Fitting a nanobody to a peptidase C39-like domain

How does a binder cover exposed hydrophobic side chains when charged groups lie right beside them? That is the problem posed by this site on the peptidase C39-like domain-containing protein from Micromonospora. The target's Tyr159, Ile160 and Ile161 lie along a strand, with the acidic Asp148, Asp156 and Glu165 nearby and a loop carrying Lys169 and Lys171. Burying the nonpolar surface is generally favorable, but any charge that loses its water along the way needs a new partner.

The target sequence: MTQFQALAGYVGQLQQKNNWCWNATTVSVAHHYNKMTDWTQCTLATAVLNDKYSGWFAQNPGQPKFDCCGPNGGPWNCNEGWWPDEGPLQKVGHKADGPRLGVLPKQEIAQEVTGNRPILVNIAWAGGGGHIVNIFGYHHLADGTVTDVWVHDPWDGMYIIPYEELRDKYKTNGTWTASMKSRP

The starting nanobody: QVQLQQSGGGLVQAGGSLRLSCAASGRTSSIRFMGWFRQAPGKEREFVGGIFSRSGAATYADSVRGRFTISRDDAKATVYLQMNSLKPEDTAVYYCATPPDLLGIYYVEYYDIWGQGTQVTVSS

The two are predicted to dock like this:
């Protein structure tokens, strides 16, 4: 009989723009740790894109800043990817200390989930490009061995898949290549 | 409030191809995933593959990966299962089905809306 552990009250957002998997996953982590947070996908995009281009704006002071919450998304195209940059998770203040990690072993998934911490997972597609999903739960055998993970995919929502499918053949052509741990 | 109508199927020689169709009607906007299952005589229904409605991403069982392709036509609310390089062991009744949500898409018992079934027979 399979048992499970999952983050209580975790709500995974769908991405609001095609390249915003980093955004939806990050804002969902921020809301998990602080249900009163003001972060939304457009406010996070505004903040990180203005940071990204701050040098350019310093050299071009007459130009407007990003305003991704503005009419039609503001003066600039906000639909940018941040793969595999950890900057957005740092911006919301929820990136755990330490280096970027690879594929997490099953035991570490259990440690993070029981510690009430979502994990960000970087997927590389066989044809190029990447994607980000969050782990927020797992199923396990009686001896504690993880069998399945609960995944928030900003494309489709929240669902459960075998650990090995996330690791090796996510949505057919995806491979788990990196991870980021989060913190309160 | 969702109905699934299947079509296609039939008899084909090994190495051949068939395309199955699964047309949805009713509250089709509630469909978040369309799964395909198959059942050979004396065996349990097994997951073949499926497609996510929002992203269009597909997933496949190992036994059919590389040979079967799932696609969709959103205008017709129809999902297709293209079966290539068919083998005698692919002989089965094929079903499309949809679950109430995404939490159990690999588990046959989670699916509550089923098409009527389509026989596929692959001769050697």

Residues are numbered sequentially along each chain, without an antibody numbering scheme. All structures and binding effects described here are computed, not measured.

In the starting model, the nanobody's CDR2 lies against the target's Trp155, Asp156 and Lys171, while CDR3 follows the strand from Tyr159 toward Glu165, which sits in a helix. Each step makes one or more substitutions in the parent, meaning the best design so far.

Step 1 makes F52M, R54Y and A57D in CDR2, and predicted affinity decreases sharply. In the parent, Phe52 rests against the target's Asp156, Tyr159 and Lys171. Binder Arg54 touches target Leu14 and hydrogen-bonds to the Trp155 backbone, while binder Ala57 meets target Lys171. The variant cannot be placed reliably, so its contacts are unknown. Losing the aromatic ring and adding a carboxylate near target Asp156 are both plausible costs.

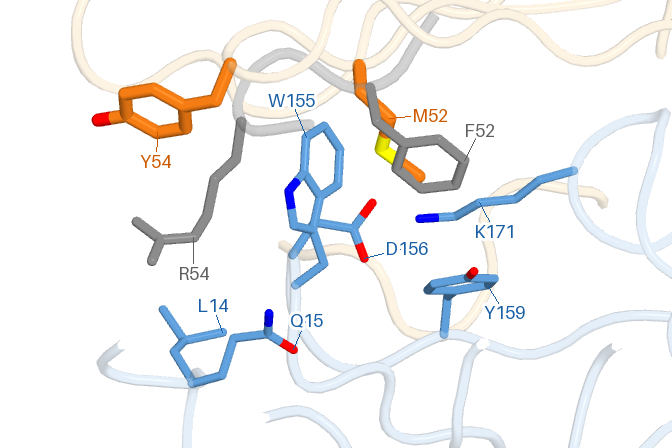
R54Y and F52M are shown by target Leu14, Trp155, Asp156, Tyr159 and Lys171, with old side chains gray, new ones orange and target residues blue. These views use one predicted model apiece and draw its polar contacts as dashes; the description keeps to bonds found in a majority of the models.

Step 2 combines R54Y with I105D and Y107F in CDR3, and is predicted to destabilize the complex greatly. No dependable pose emerges. Besides giving up the arginine, the binder puts a charge where Ile105 covered target Tyr159, and removes the Tyr107 hydroxyl that probably supplies the hydrogen bond to target Asp148. Any of these could be responsible.

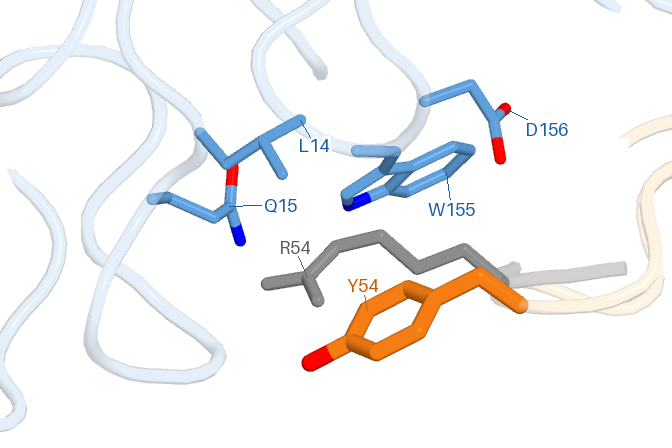
R54Y is shown with target Leu14, Gln15, Trp155 and Asp156.

Step 3 is L102Q alone, in CDR3, and predicted affinity increases. The leucine lay against target Asp156 and Tyr159, whereas the glutamine has no lasting contact, so its own interactions do not explain the gain. Next door, binder Leu103 picks up packing against target Trp150 and Met158, and Arg32 in CDR1 moves its hydrogen bond from the backbone of target Asp156 to that of Met158. The loop may simply settle better. This variant becomes the parent.

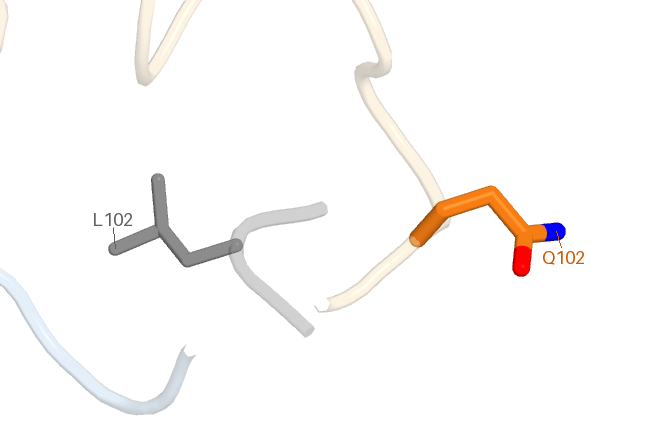
L102Q is shown with no target residue near enough to be drawn.

With R54K, T59I and Y106R in step 4, predicted affinity is essentially unchanged, and the parent stays. Binder Lys54 still touches target Leu14 but lacks the bond to the Trp155 backbone. At CDR2 position 59, isoleucine exchanges a hydrogen bond to target Glu165 for packing on Lys171. In CDR3, Tyr106 lay across target Ile161, Pro162 and Glu165 and hydrogen-bonded to the glutamate, and arginine replaces all that with a salt bridge to it. Gains and losses may be cancelling.

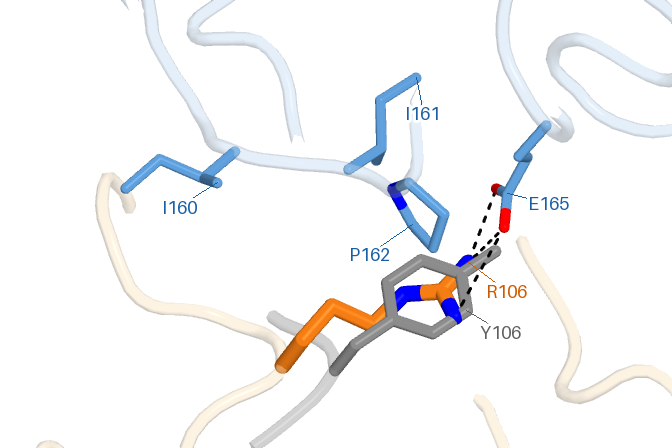
Y106R is shown beside target Ile160, Ile161, Pro162 and Glu165.

Step 5 tries I105W, and predicted affinity decreases. The isoleucine contacts target Tyr159 and Ile161, and the larger indole reaches Ile160 as well. However, binder Leu103 loses target Trp150, and binder Arg32 loses its bond to the target's Met158 backbone. Both contacts arrived with L102Q, which suggests that the added bulk disturbs this particular arrangement of the loop.

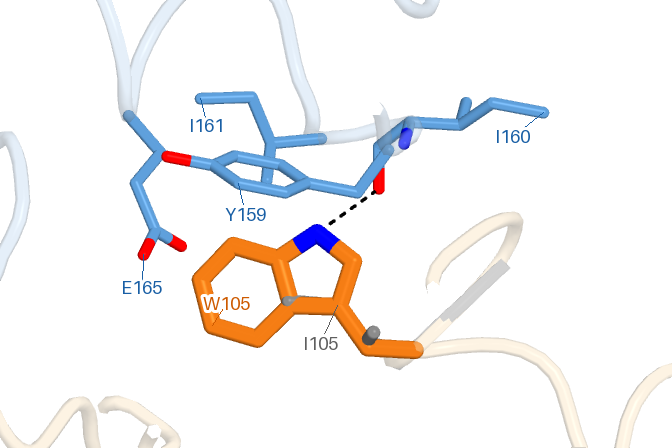
I105W is shown with target Tyr159, Ile160, Ile161 and Glu165.

Step 6, the single substitution T59N, is predicted to destabilize the complex. Threonine hydrogen-bonds to target Glu165, while asparagine only grazes Glu165, Lys171 and Thr172. Binder Ile105 also loses target Ile161, and the Arg32 bond to the target backbone goes again. Polarity alone seems insufficient here: asparagine offers neither the threonine's bond nor the packing that isoleucine found.

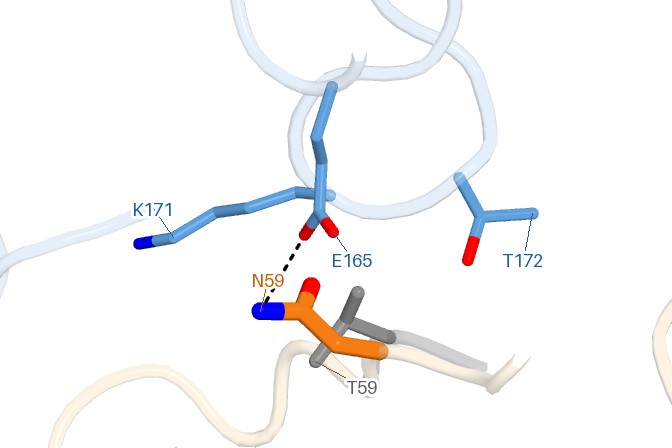
T59N is shown near target Glu165, Lys171 and Thr172.

Step 7 brings F52R, T59P and Y110W, with a large decrease in predicted affinity. The binding mode becomes uncertain, leaving only the parent to reason from. Arginine at binder position 52 would put a positive charge near target Lys171, and proline at 59 cannot donate a hydrogen bond to target Glu165. Tyr110 in CDR3 only brushes target His139 and Ile160, so its part is hard to judge.

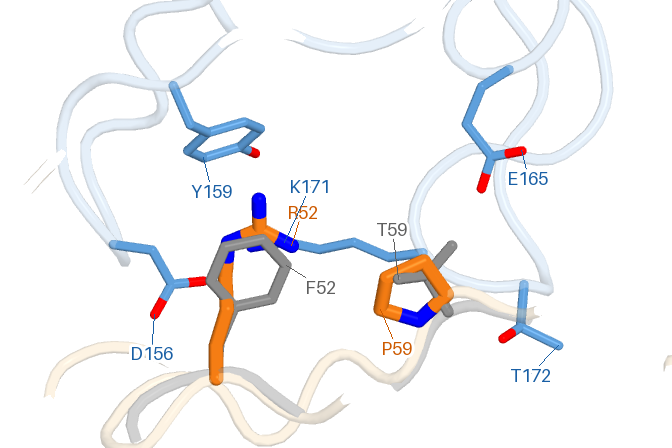
F52R and T59P are shown among target Asp156, Tyr159, Glu165, Lys171 and Thr172.

In step 8, F52L, S55D and Y110M are predicted to destabilize the complex severely, and the variant has no trustworthy placement. The parent's Ser55 sits against target Trp155 and hydrogen-bonds to Asp156 through both backbone and side chain. An aspartate there would face another carboxylate at close range. That is a likely penalty, though it cannot be separated from the other substitutions.

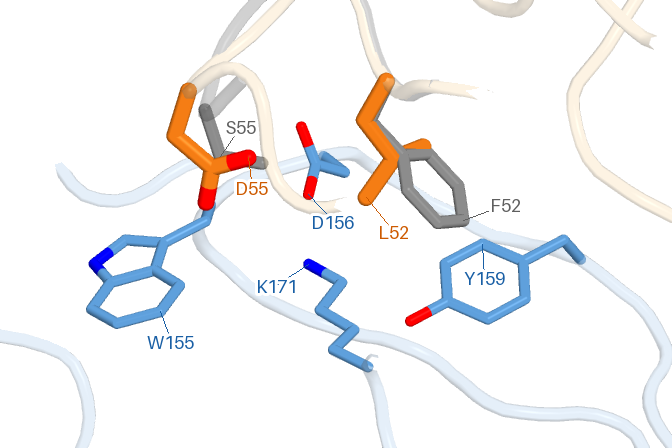
F52L and S55D are shown with target Trp155, Asp156, Tyr159 and Lys171.

Step 9 introduces R32Y, L103S and Y106L, and predicted affinity decreases steeply. In the parent, Leu103 nestles among target Trp150, Met158, Tyr159 and Ile160, and its main chain hydrogen-bonds to that of Ile160. Serine could keep the bond but would cover little of that nonpolar surface. Leucine at binder position 106 has no hydroxyl for target Glu165, and the CDR1 bond to target Met158 is also at risk. Without a reliable pose, these remain inferences.

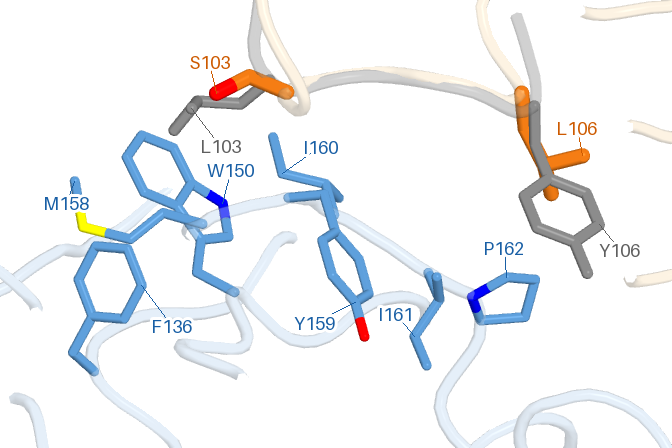
L103S and Y106L are shown by target Trp150 and the stretch from Met158 to Pro162.

Step 10 changes CDR2 with F52M, R54T and S55D, and is predicted to destabilize the complex greatly. The model finds no convincing way to dock it. All three original residues contact target Trp155 or Asp156, so replacing them together probably undoes the loop's hold on that patch.

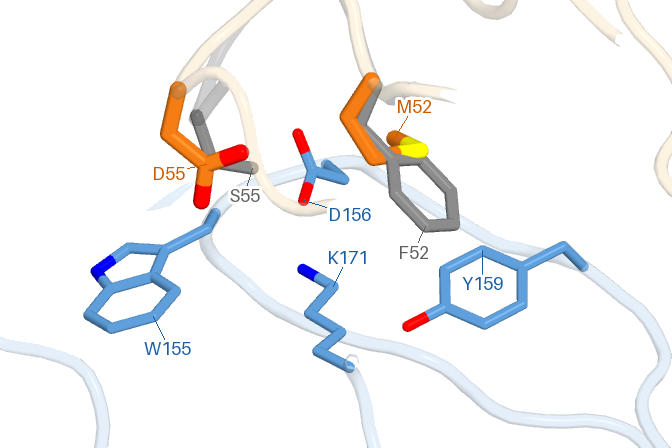
F52M and S55D are shown next to target Trp155, Asp156, Tyr159 and Lys171.

Step 11 makes S53K, A57S and Y106R, and predicted affinity increases. Binder position 53 has no persistent target contact as serine or lysine. Binder Ser57 keeps the alanine's packing on target Lys171 and adds hydrogen bonds to Asp156 and Lys171, which suits a hydroxyl that can both donate and accept. Binder Arg106 again pairs with target Glu165, and binder Gln102 bonds to the target's Asp156 backbone. Those last contacts also appeared in step 4 without a net gain, making Ser57 an attractive explanation, although no variant isolates it. All three substitutions pass into the new parent.

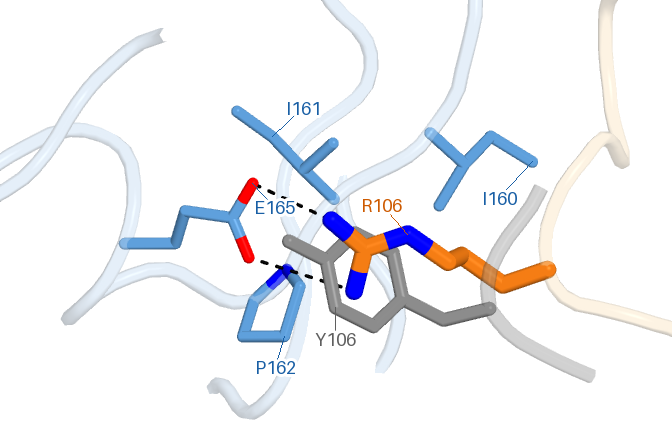
Y106R is shown with target Ile160, Ile161, Pro162 and Glu165.

F33N, L103Y and R106L make up step 12, and predicted affinity decreases by a wide margin. The resulting pose is too uncertain to read. Tyrosine may be too large for the space that binder Leu103 fills by target Trp150 and Met158, and leucine at 106 cannot form the salt bridge to target Glu165. Phe33 in CDR1 has no stable target contact, so any effect of losing it is probably indirect.

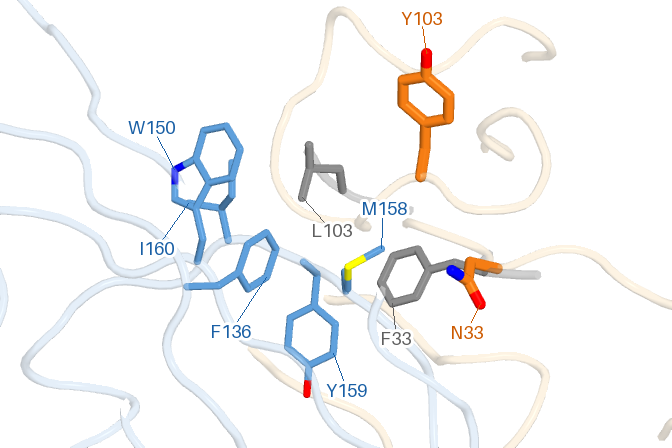
L103Y and F33N are shown with target Phe136, Trp150, Met158, Tyr159 and Ile160.

Step 13, with F52L, L103D and R106E, is predicted to destabilize the complex strongly. No credible pose remains. Judging from the parent, binder Asp103 would bury a charge in nonpolar surroundings, and binder Glu106 would turn attraction to target Glu165 into repulsion. The ring at binder position 52 is lost as well.

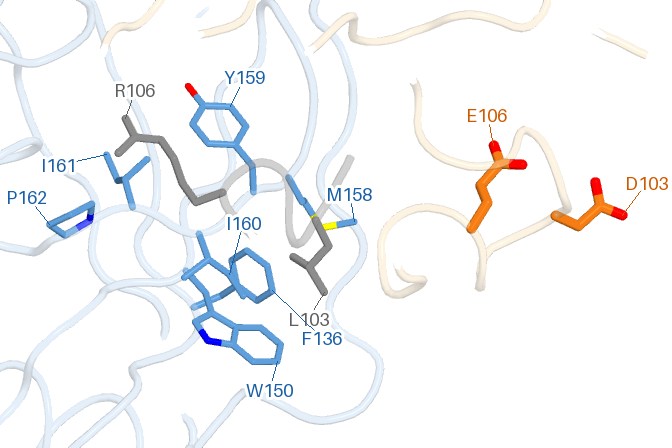
L103D and R106E are shown near target Phe136, Trp150 and Met158 through Pro162.

Step 14 applies Q102L, I105W and R106Y, and is predicted to stabilize the complex. Two of these restore starting residues. Binder Leu102 trades the glutamine's hydrogen bond for packing on target Asp156, Gly157 and Tyr159. Binder Tyr106 gives up the salt bridge and again covers target Ile161, Pro162 and Glu165, hydrogen-bonding to the last. Binder Trp105 spans target Tyr159 and Ile161, where this parent's isoleucine reached only Tyr159. Meanwhile, binder Thr59 shifts from target Glu165 to Lys171 and Thr172.

The same tryptophan was unfavorable in step 5. It may fit better with these neighbors, or the reversions may outweigh its cost. The whole set is carried forward as the parent.

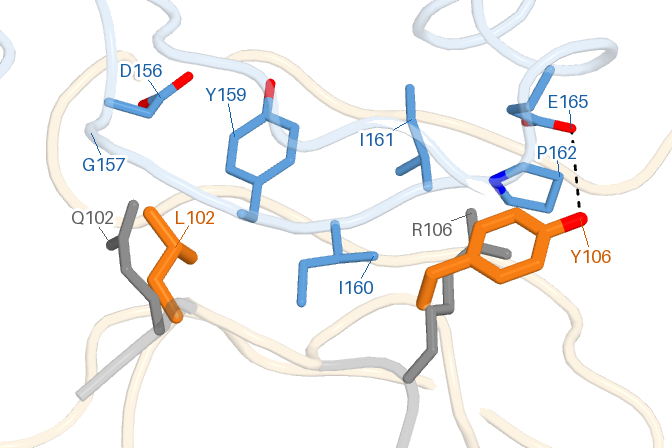
R106Y and Q102L are shown along target Asp156, Gly157, Tyr159, Ile161, Pro162 and Glu165.

Step 15 tests F52M, S55R and L103Y, and predicted affinity decreases sharply. The new contacts cannot be assigned with confidence. Arginine might seem a natural partner for target Asp156, but it is unlikely to reproduce the close hydrogen bonding of the small binder Ser55. The variant also loses the Phe52 ring and enlarges Leu103, which in this parent lies against target Ile160.

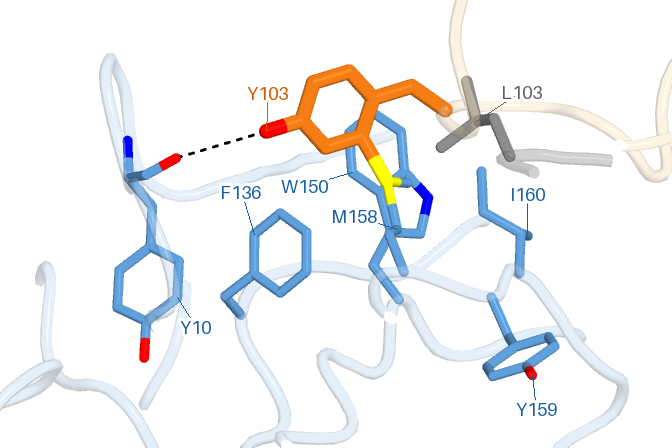
L103Y is shown among target Tyr10, Phe136, Trp150, Met158, Tyr159 and Ile160.

Step 16 combines R32G, R54Y and L103M, and is predicted to destabilize the complex severely, leaving no reliable pose. Binder Arg32 has no steady target contact in this parent, though glycine could loosen CDR1. Binder Arg54 touches target Leu14 and bonds to the backbones of Gln15 and Trp155, a pattern that tyrosine would struggle to match. Methionine keeps binder position 103 hydrophobic, but whether it would be tolerated alone is unknown.

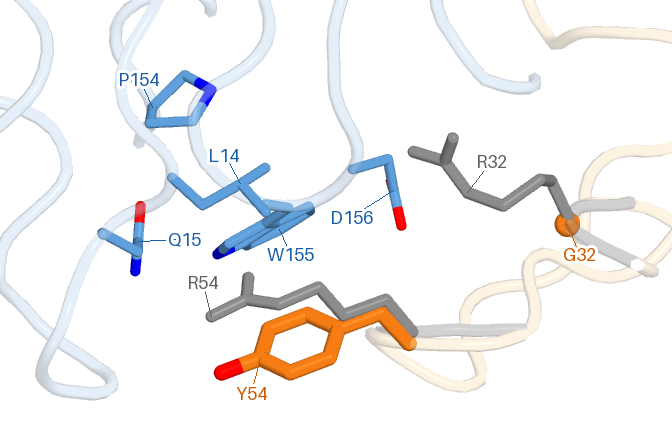
R54Y and R32G are shown with target Leu14, Gln15, Pro154, Trp155 and Asp156.

The best design is the one from step 14, which differs from the start by S53K, A57S and I105W. Its predicted affinity is much higher than the starting nanobody's, and its interface is modelled with confidence.

The final sequence: QVQLQQSGGGLVQAGGSLRLSCAASGRTSSIRFMGWFRQAPGKEREFVGGIFKRSGSATYADSVRGRFTISRDDAKATVYLQMNSLKPEDTAVYYCATPPDLLGWYYVEYYDIWGQGTQVTVSS

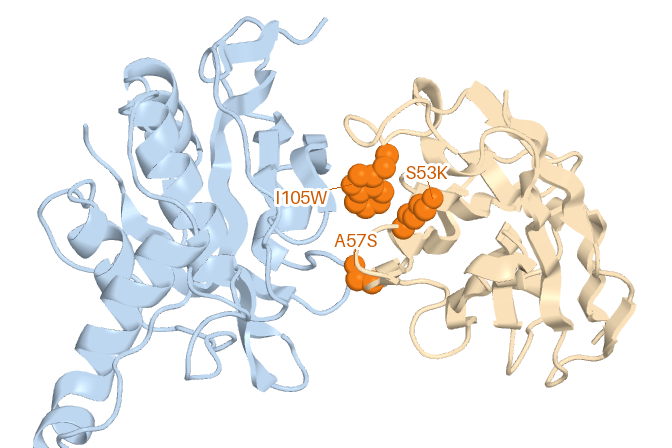
The whole final complex is shown with the target pale blue, the binder pale orange and the side chains that differ from the start as orange spheres.

In CDR2, the predictions favor an aromatic residue flanked by well-placed polar ones. Binder Phe52 lies against target Asp156, Tyr159 and Lys171, and binder Arg54 reaches the target backbone at Gln15 and Trp155. Small hydroxyl side chains suit binder positions 55, 57 and 59, where they bond to target Asp156, Lys171 and Thr172 respectively. The framework's Tyr60, Asp62 and Arg65 meet the target loop from Lys169 to Asn173, but were never varied.

In CDR3, the predictions favor hydrophobic cover for the target strand: leucines at 102 and 103, with the main chain of 103 paired to target Ile160, and tyrosines at 106 and 107 that pack while bonding to target Glu165 and Asp148. Glutamine at 102 and arginine at 106 are workable alternatives, and tryptophan at 105 is supported only in the final combination.

The predictions argue against asparagine at binder position 59, and against combinations that replace Phe52, Ser55 or Leu103, put tyrosine or threonine at 54, or add carboxylates to the contacting loops. Since those large losses all come from grouped substitutions, they mark positions to treat cautiously without showing that any one residue is indispensable.